# Fitting a nanobody to a charged, helical surface

How does a protein grip a surface whose side chains are already comfortable in water? This site on NAD(P)H-hydrate dehydratase from Blautia sp. OF09-25XD is largely helical and mixes acidic and basic residues. Burying them strips away water, which a binder must repay with opposite charges, hydrogen bonds and close packing.

Our binder is a nanobody, and residues are numbered sequentially along each chain, not by an antibody scheme. All structures and binding changes here are computed predictions rather than laboratory observations.

Target sequence: MGGRCCCGTGTFQKPDGKRTARFTVQHTEVPLVLDADALNLIAEDAEILSGCRAEKILTPHVGELARLLHMTIAECQRDPAGSAGRAAEKYQACCVRKDSVTVTAEEGREQYYINTSGSSALATAGSGDVLAGITGAFAAKRQCEKNEKKISLAKTAALAAYAHGKAGEAAEEKSSASYVTASEIIRGLQSI

Starting nanobody: QVKLQESGGGLVQPGESLTLSCAVSVRDFSALNMGWYRQAPGKQREMVASILRRGRTLYLDSVKGRFTVSRDNTKNTVKLQMNSLKPEDTAIYYCNAEGMYRNRGYDYWGQGTQVTVSS

Computed backbone of the complex, before any changes:
Amino acid sequence: MGGRCCCGTGTFQKPDGKRTARFTVQHTEVPLVLDADALNLIAEDAEILSGCRAEKILTPHVGELARLLHMTIAECQRDPAGSAGRAAEKYQACCVRKDSVTVTAEEGREQYYINTSGSSALATAGSGDVLAGITGAFAAKRQCEKNEKKISLAKTAALAAYAHGKAGEAAEEKSSASYVTASEIIRGLQSI
Amino acid sequence: QVKLQESGGGLVQPGESLTLSCAVSVRDFSALNMGWYRQAPGKQREMVASILRRGRTLYLDSVKGRFTVSRDNTKNTVKLQMNSLKPEDTAIYYCNAEGMYRNRGYDYWGQGTQVTVSS
């Protein structure tokens, strides 16, 4: 890509605490990817998101989603699309529900995306962190697109999940193991 | 500030009915999702019934057909009609208000009201 991009995105996975998270949310004007410990802090205190003007993408695994919704994991597992959609509505955000089959939902829409890429080899430490990073990169690229080319945030996040899965498949094809590491997934992005 | 106050709990016999009410002190009640949760001794808190800002309702499987959640956006109240009560419904019932409105995050709880169904 030959153009210059002056946009960016924020990815929060392990904020130092509630005060730091609140400060960043209130002063960020680029899309935010909220993951890991940031999601757990928000589940404890939704006021952390007060003052946020930025578009938000939540990337919870099922346990984090259950905490965000005050539901059990079993309740969230019975309705993957509904639980993703409920989080999107609660937080006025795009929700990427990470599971063996990742589902992406957006606030105010009944449509959702089901990811068809990837394999069980992606069930390794750090794979979710790579997905959050890819999601951030795709959201940043979208932020710089012209309006007539700009797709929805949910579609952008769904494409990131797809790219993550394809990268993992590419890395698995080059490996003899039944699993792939986060570093191998990142290298696999180069072949897709 | 958001304040939630539950009422209507008490001691009843199996098969009887109770109506729980939650009065919510907030500027724009209609923008929030409301829910009823319960916690029995030694158990995790569980969602019993929820009514979203647009009116969609959700229910715990074991209470479907017996419990009905409703809201009155003019009185800032949410109600839980509990029919055909069973001993396993014994718990503290909590009202919850959640969502985003005017750049504010909401996730607030009442103090709870005890429901006891004698065996």

Each trial makes one swap in the best design so far.

## Glycine in place of Arg104

What happens with glycine in place of Arg104, in the nanobody's CDR3 loop? Predicted affinity falls sharply. The arginine forms a salt bridge with the target's Glu47, and without it the complex cannot be modelled reliably. Losing the charge pair may be responsible, though glycine could also loosen the loop.

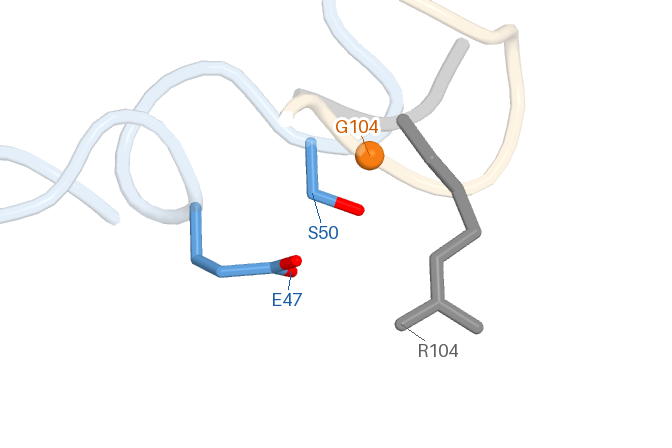
Glycine in place of Arg104, with the old side chain gray, the new residue orange, and the target's Glu47 and Ser50 blue. Each close-up shows one of several predicted models, with close polar atoms joined by dashes; some don't hold up in repeat predictions, and the text doesn't count them.

## Arginine in place of Asn33

How does CDR1 take arginine in place of Asn33? There is a large fall in predicted affinity. The asparagine only grazes the target's Glu89. Arginine might pair with that acid, but it might also crowd or repel the target's nearby Arg86, and no dependable structure emerges to show what happens.

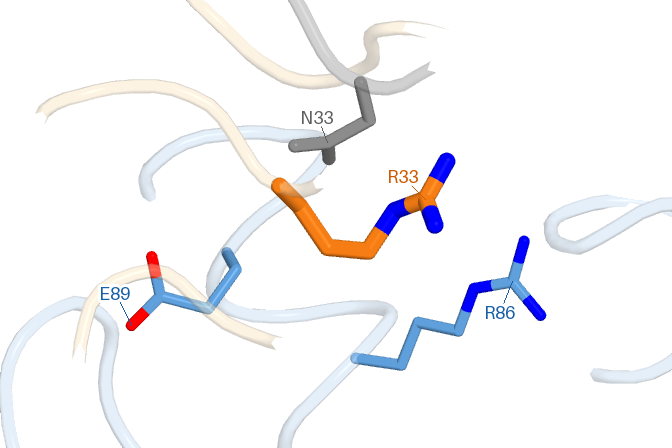
Arginine in place of Asn33, beside the target's Arg86 and Glu89.

## Leucine in place of Asn103

What about leucine in place of Asn103, in CDR3? Predicted affinity holds about level, so asparagine stays. Both residues rest against the target's Gly51 and make a backbone hydrogen bond to it, which needs no particular side chain. Leucine also reaches the target's Arg53, without evident benefit.

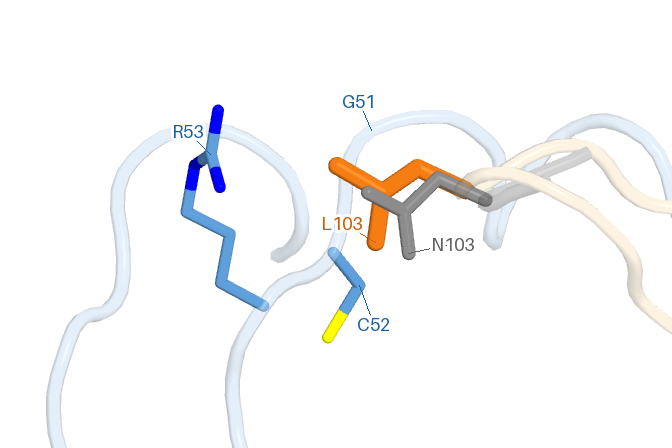
Leucine in place of Asn103, with the target's Gly51, Cys52 and Arg53.

## Phenylalanine in place of Tyr106

What does phenylalanine in place of Tyr106 do? It leaves predicted affinity essentially unchanged and is not kept. Either CDR3 ring merely brushes the target's Ala46, so the tyrosine's hydroxyl probably has little work at the interface.

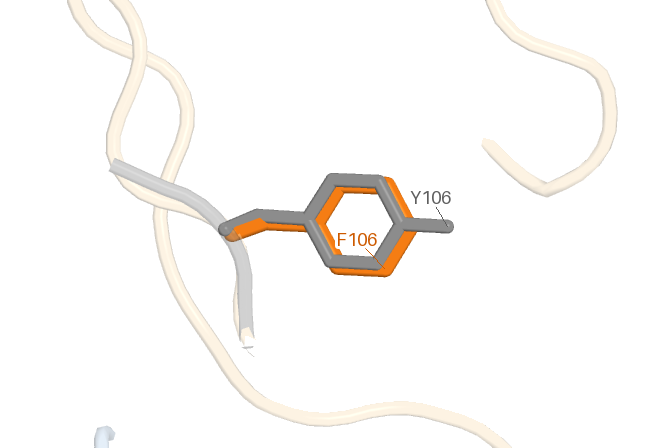
Phenylalanine in place of Tyr106, with no target residue close enough to draw.

## Asparagine in place of Gly105

And asparagine in place of Gly105, next door? Predicted affinity falls steeply. The glycine's backbone hydrogen-bonds to the target's Ser50, whereas the variant has no trustworthy placement on the target. Asparagine may disturb this stretch of loop, but the contacts cannot establish why.

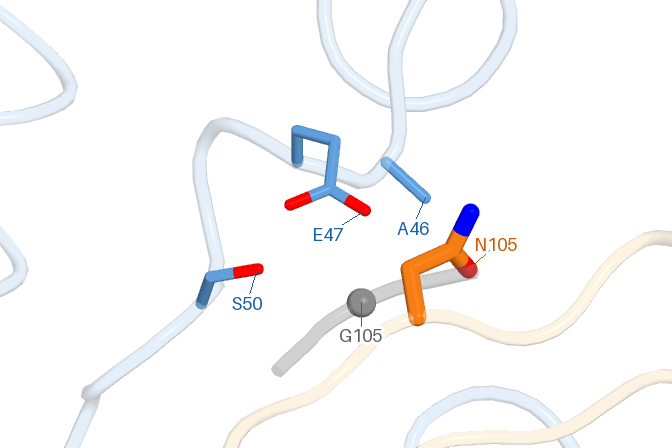
Asparagine in place of Gly105, near the target's Ala46, Glu47 and Ser50.

## Phenylalanine in place of Asn96

What follows from phenylalanine in place of Asn96, at the base of CDR3? Predicted affinity rises, and this becomes the best design so far. Asparagine scarcely reaches the target's His70, while phenylalanine packs against it, plausibly because a broad aromatic face suits the histidine ring.

Other binder contacts shift too. Tyr37 and Asn33 gain hydrogen bonds to the target's backbone, and Leu52 meets the target's Arg86. Meanwhile, the binder's Asp107 stops packing against His70, and its Tyr108 loses a hydrogen bond to the target's Glu47.

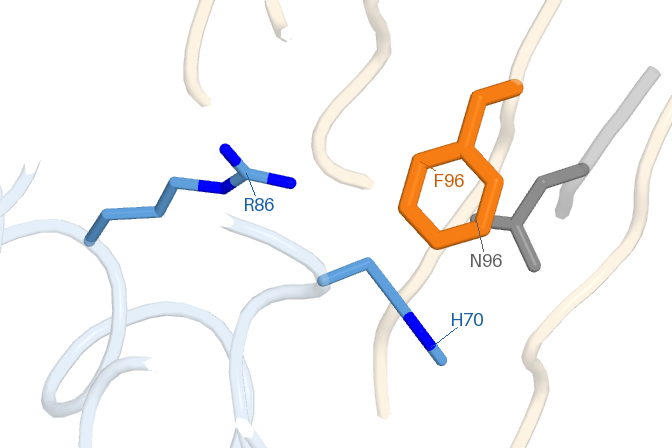
Phenylalanine in place of Asn96, with the target's His70 and Arg86.

## Methionine in place of Gly105

With Phe96 carried forward, how does methionine in place of Gly105 fare? Predicted affinity hardly moves, and glycine remains. Glycine now only skims the target, whereas methionine lies against its Ala46, Leu49, Lys90 and Tyr91. Hydrogen bonds from the binder's Asn33 and Ser50 to the target's Arg86 disappear, perhaps offsetting the added packing.

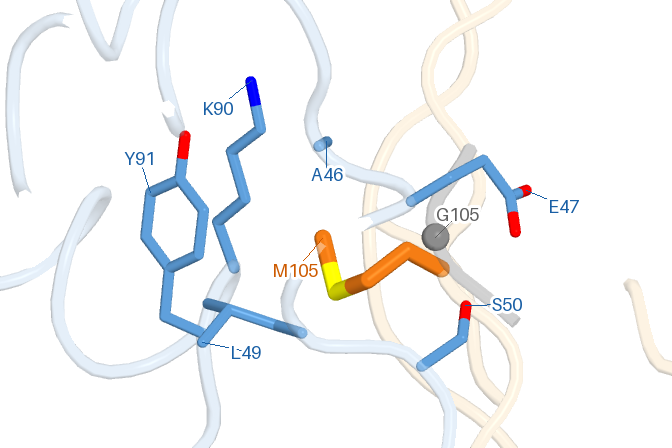
Methionine in place of Gly105, among the target's Ala46, Leu49, Ser50, Lys90 and Tyr91.

## Threonine in place of Ser50

What comes of threonine in place of the binder's Ser50, in CDR2? Predicted affinity rises, and the swap joins Phe96 in the best design so far. Serine hydrogen-bonds to the target's Arg86. Threonine keeps that bond and also packs against the arginine, so its extra methyl group seems to improve the fit without sacrificing the hydroxyl.

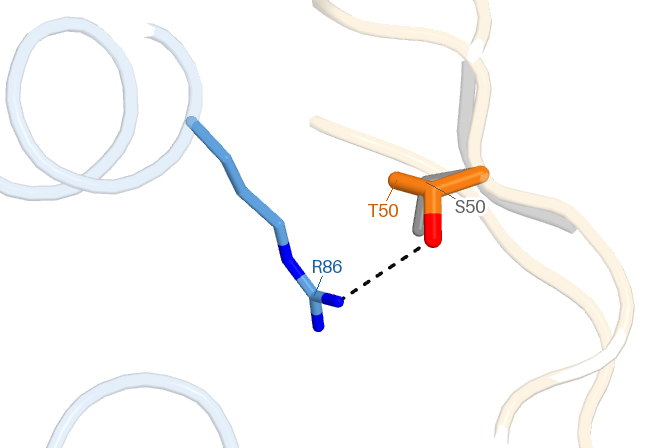
Threonine in place of the binder's Ser50, beside the target's Arg86.

## Asparagine in place of Glu98

Where does asparagine in place of Glu98 take us? Predicted affinity falls a long way. This CDR3 glutamate forms salt bridges with the target's Arg86 and Lys90. The variant yields no reliable complex, but a shorter, neutral side chain presumably cannot satisfy those positive charges.

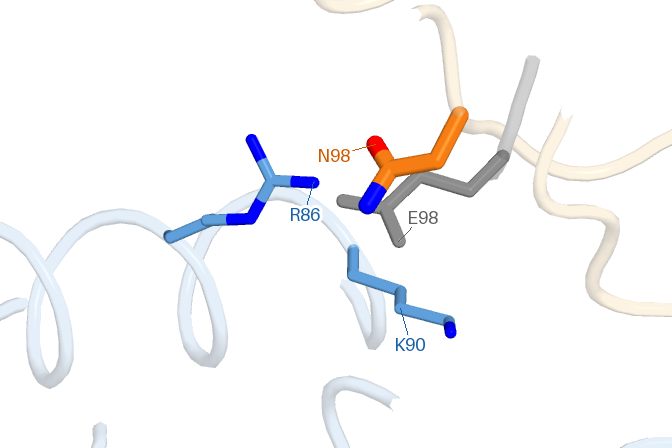
Asparagine in place of Glu98, with the target's Arg86 and Lys90.

## Lysine in place of Arg53

How about lysine in place of the binder's Arg53, in CDR2? The fall in predicted affinity is large. Arginine bridges to the target's Glu89 and Glu107, while the lysine variant's position is uncertain. Since both are positive, arginine's reach and flat, hydrogen-bonding tip probably matter beyond charge alone.

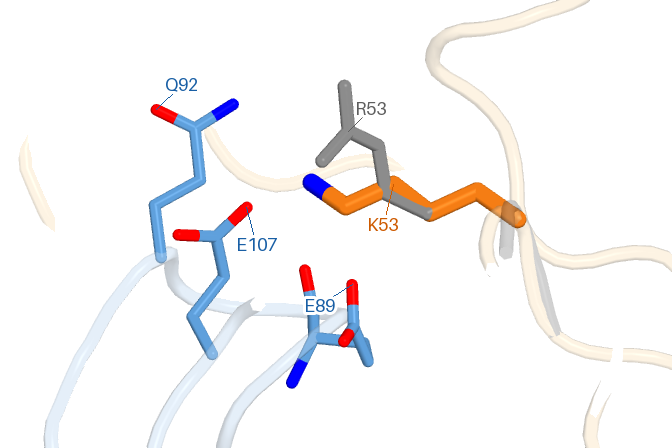
Lysine in place of Arg53, laid onto the earlier design's pose, with the target's Glu89, Gln92 and Glu107.

## Tyrosine in place of Asp107

What would you expect of tyrosine in place of Asp107, in CDR3? Predicted affinity falls heavily. Aspartate hydrogen-bonds to the target's His70 and pairs with its Lys90. Tyrosine removes the charge and adds bulk, and without a credible bound structure we cannot separate those effects.

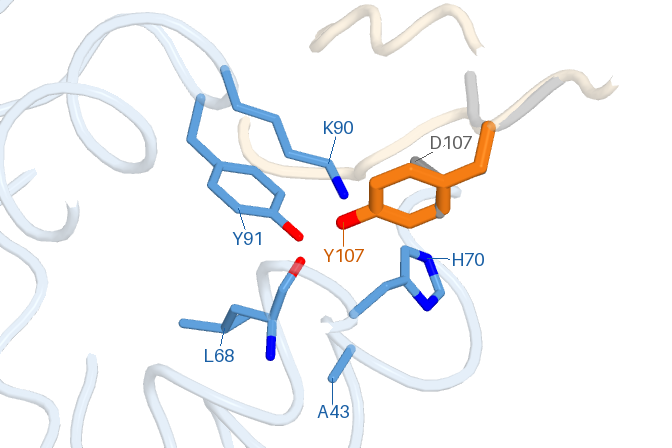
Tyrosine in place of Asp107, laid onto the earlier design's pose, near the target's His70, Lys90 and Tyr91.

## Serine in place of Leu52

How does CDR2 respond to serine in place of Leu52? Predicted affinity falls. Leucine lies against the target's Arg86 and Glu89, but serine keeps only the latter contact. Glu89 also gains a backbone hydrogen bond from the binder's Asn33 and loses its salt bridge to the binder's Arg53. Charged residues have hydrocarbon stems, and leucine likely covers them better.

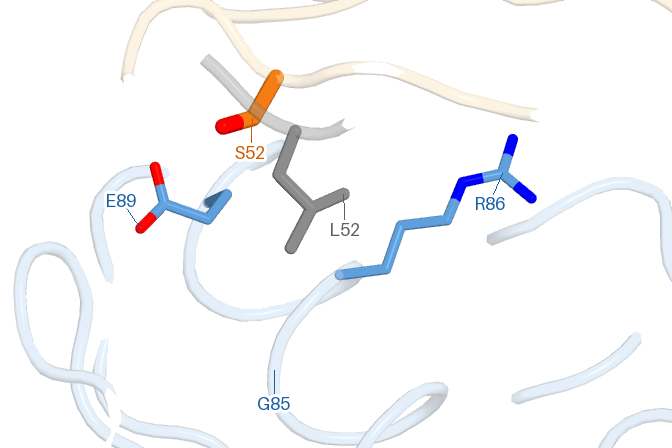
Serine in place of Leu52, with the target's Gly85, Arg86 and Glu89.

## Asparagine in place of Thr50

What of asparagine in place of Thr50? This swap brings a fall in predicted affinity. Asparagine still packs against the target's Arg86 but lacks threonine's hydrogen bond. Serine offers the bond alone and asparagine the packing alone, suggesting that threonine's advantage lies in doing both.

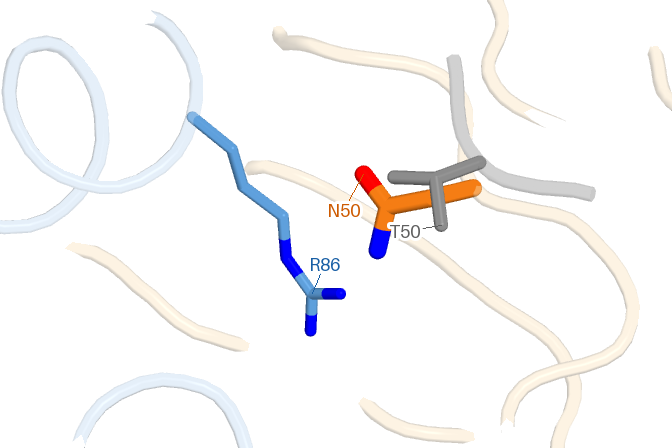
Asparagine in place of Thr50, beside the target's Arg86.

## Serine in place of Arg54

What happens with serine in place of Arg54, also in CDR2? Predicted affinity stays about the same, and arginine is retained. Its salt bridges to the target's Glu89 and Glu107 give way to hydrogen bonds with Glu89, which may compensate. The binder's Arg53 likewise trades its Glu89 salt bridge for a backbone hydrogen bond. A modelled salt bridge can evidently be replaceable.

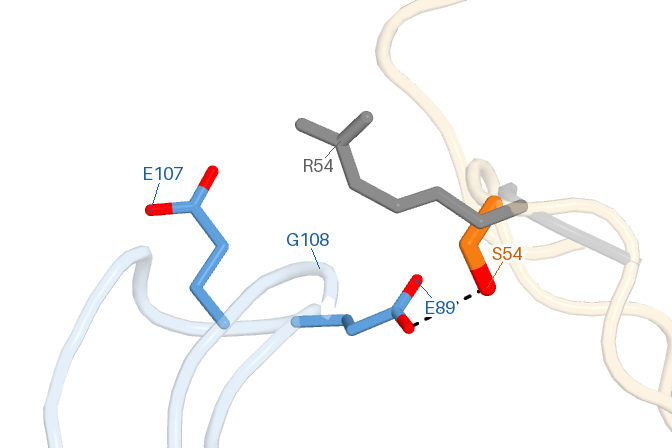
Serine in place of Arg54, near the target's Glu89, Glu107 and Gly108.

## Asparagine in place of Phe96

Now that Thr50 is present, what does asparagine in place of Phe96 do? Predicted affinity falls sharply. Packing against the target's His70 is lost, and asparagine finds no lasting partner. The binder's Tyr37, Leu52 and Arg54 also lose contacts, although its Gly105 and Tyr108 regain hydrogen bonds. The ring may therefore help seat the wider interface.

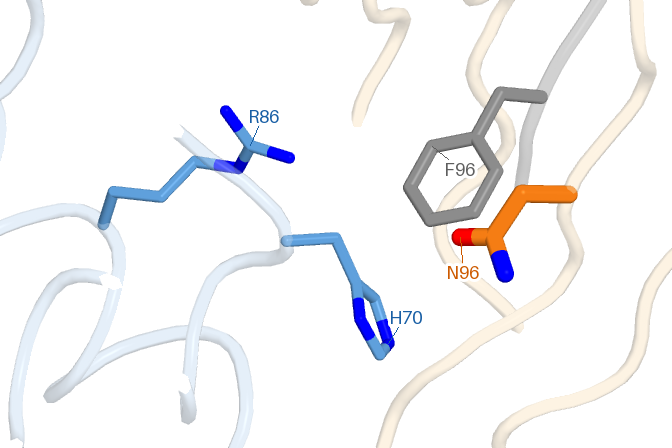
Asparagine in place of Phe96, with the target's His70 and Arg86.

## Serine in place of Gly105

How does serine in place of Gly105 compare? There is no clear change in predicted affinity, so glycine stays. Serine turns a glancing touch on the target's Ala46 into packing and adds a backbone hydrogen bond with its Glu47. With methionine also tolerated, size alone seems unlikely to explain asparagine's result here, though that swap was made in the starting design.

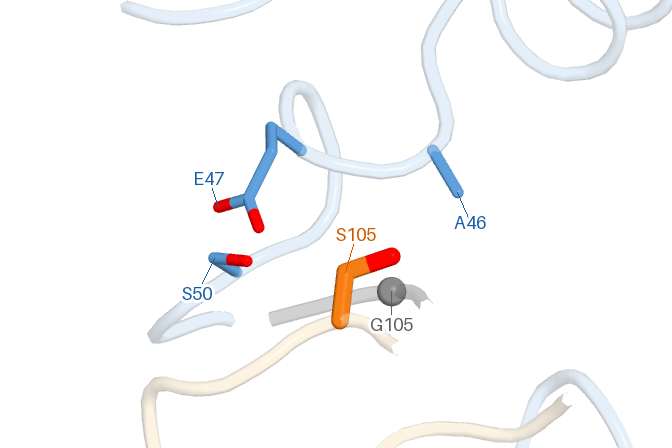
Serine in place of Gly105, near the target's Ala46, Glu47 and Ser50.

## Tyrosine in place of Leu58

What does tyrosine in place of Leu58 bring to CDR2? Predicted affinity falls. Leucine fits against the target's Gly82 and Arg86, while tyrosine retains only Gly82. The rigid ring apparently follows this helical surface less well than a branched side chain.

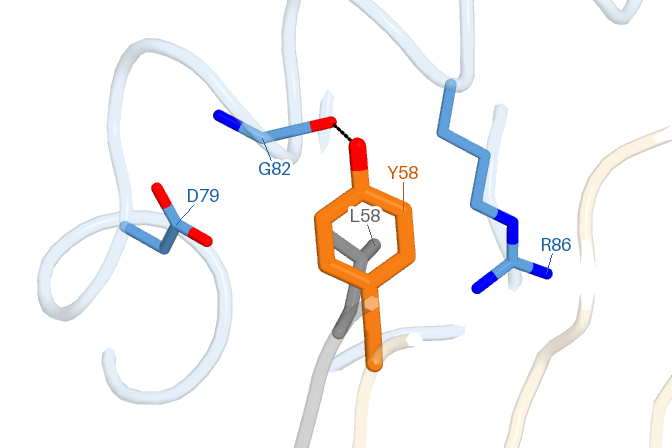
Tyrosine in place of Leu58, with the target's Asp79, Gly82 and Arg86.

## Phenylalanine in place of Asn96 and threonine in place of Ser50

The best design overall carries just these two swaps. Its predicted affinity is far above that of the start, although the modelled interface warrants only moderate confidence.

Final nanobody: QVKLQESGGGLVQPGESLTLSCAVSVRDFSALNMGWYRQAPGKQREMVATILRRGRTLYLDSVKGRFTVSRDNTKNTVKLQMNSLKPEDTAIYYCFAEGMYRNRGYDYWGQGTQVTVSS

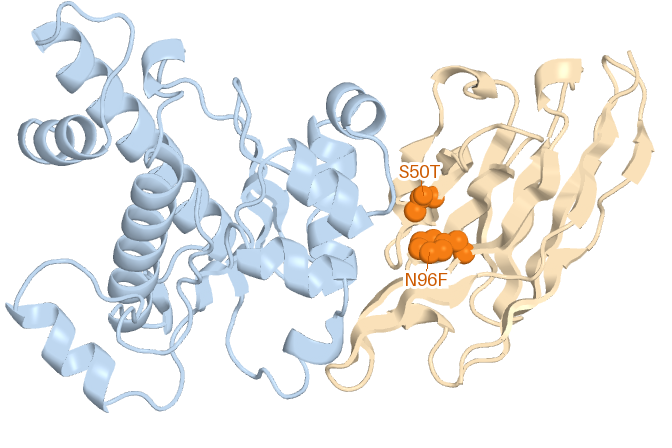
The whole complex, with the target pale blue, the binder pale orange, and the binder's Thr50 and Phe96 side chains as orange spheres.

What, then, does this target want? The predictions favor close packing around its His70 and Arg86. On the binder, that means an aromatic ring at position 96, threonine's hydroxyl and methyl at 50, and leucines at 52 and 58.

They also favor well-placed charges. The binder's acidic Glu98 and Asp107 face the target's Lys90, with Glu98 also reaching Arg86. The binder's Arg53 meets the target's Glu89 and Glu107, and its Arg104 meets the target's Glu47.

Binder positions 54, 103 and 106 tolerate the swaps tried, and 105 accepts methionine or serine without predicted gain. The predictions argue against removing the charges at 98, 104 and 107, treating lysine as equal to arginine at 53, introducing arginine at 33 or asparagine at 105, and giving up packing or the threonine's hydrogen bond at the target's Arg86.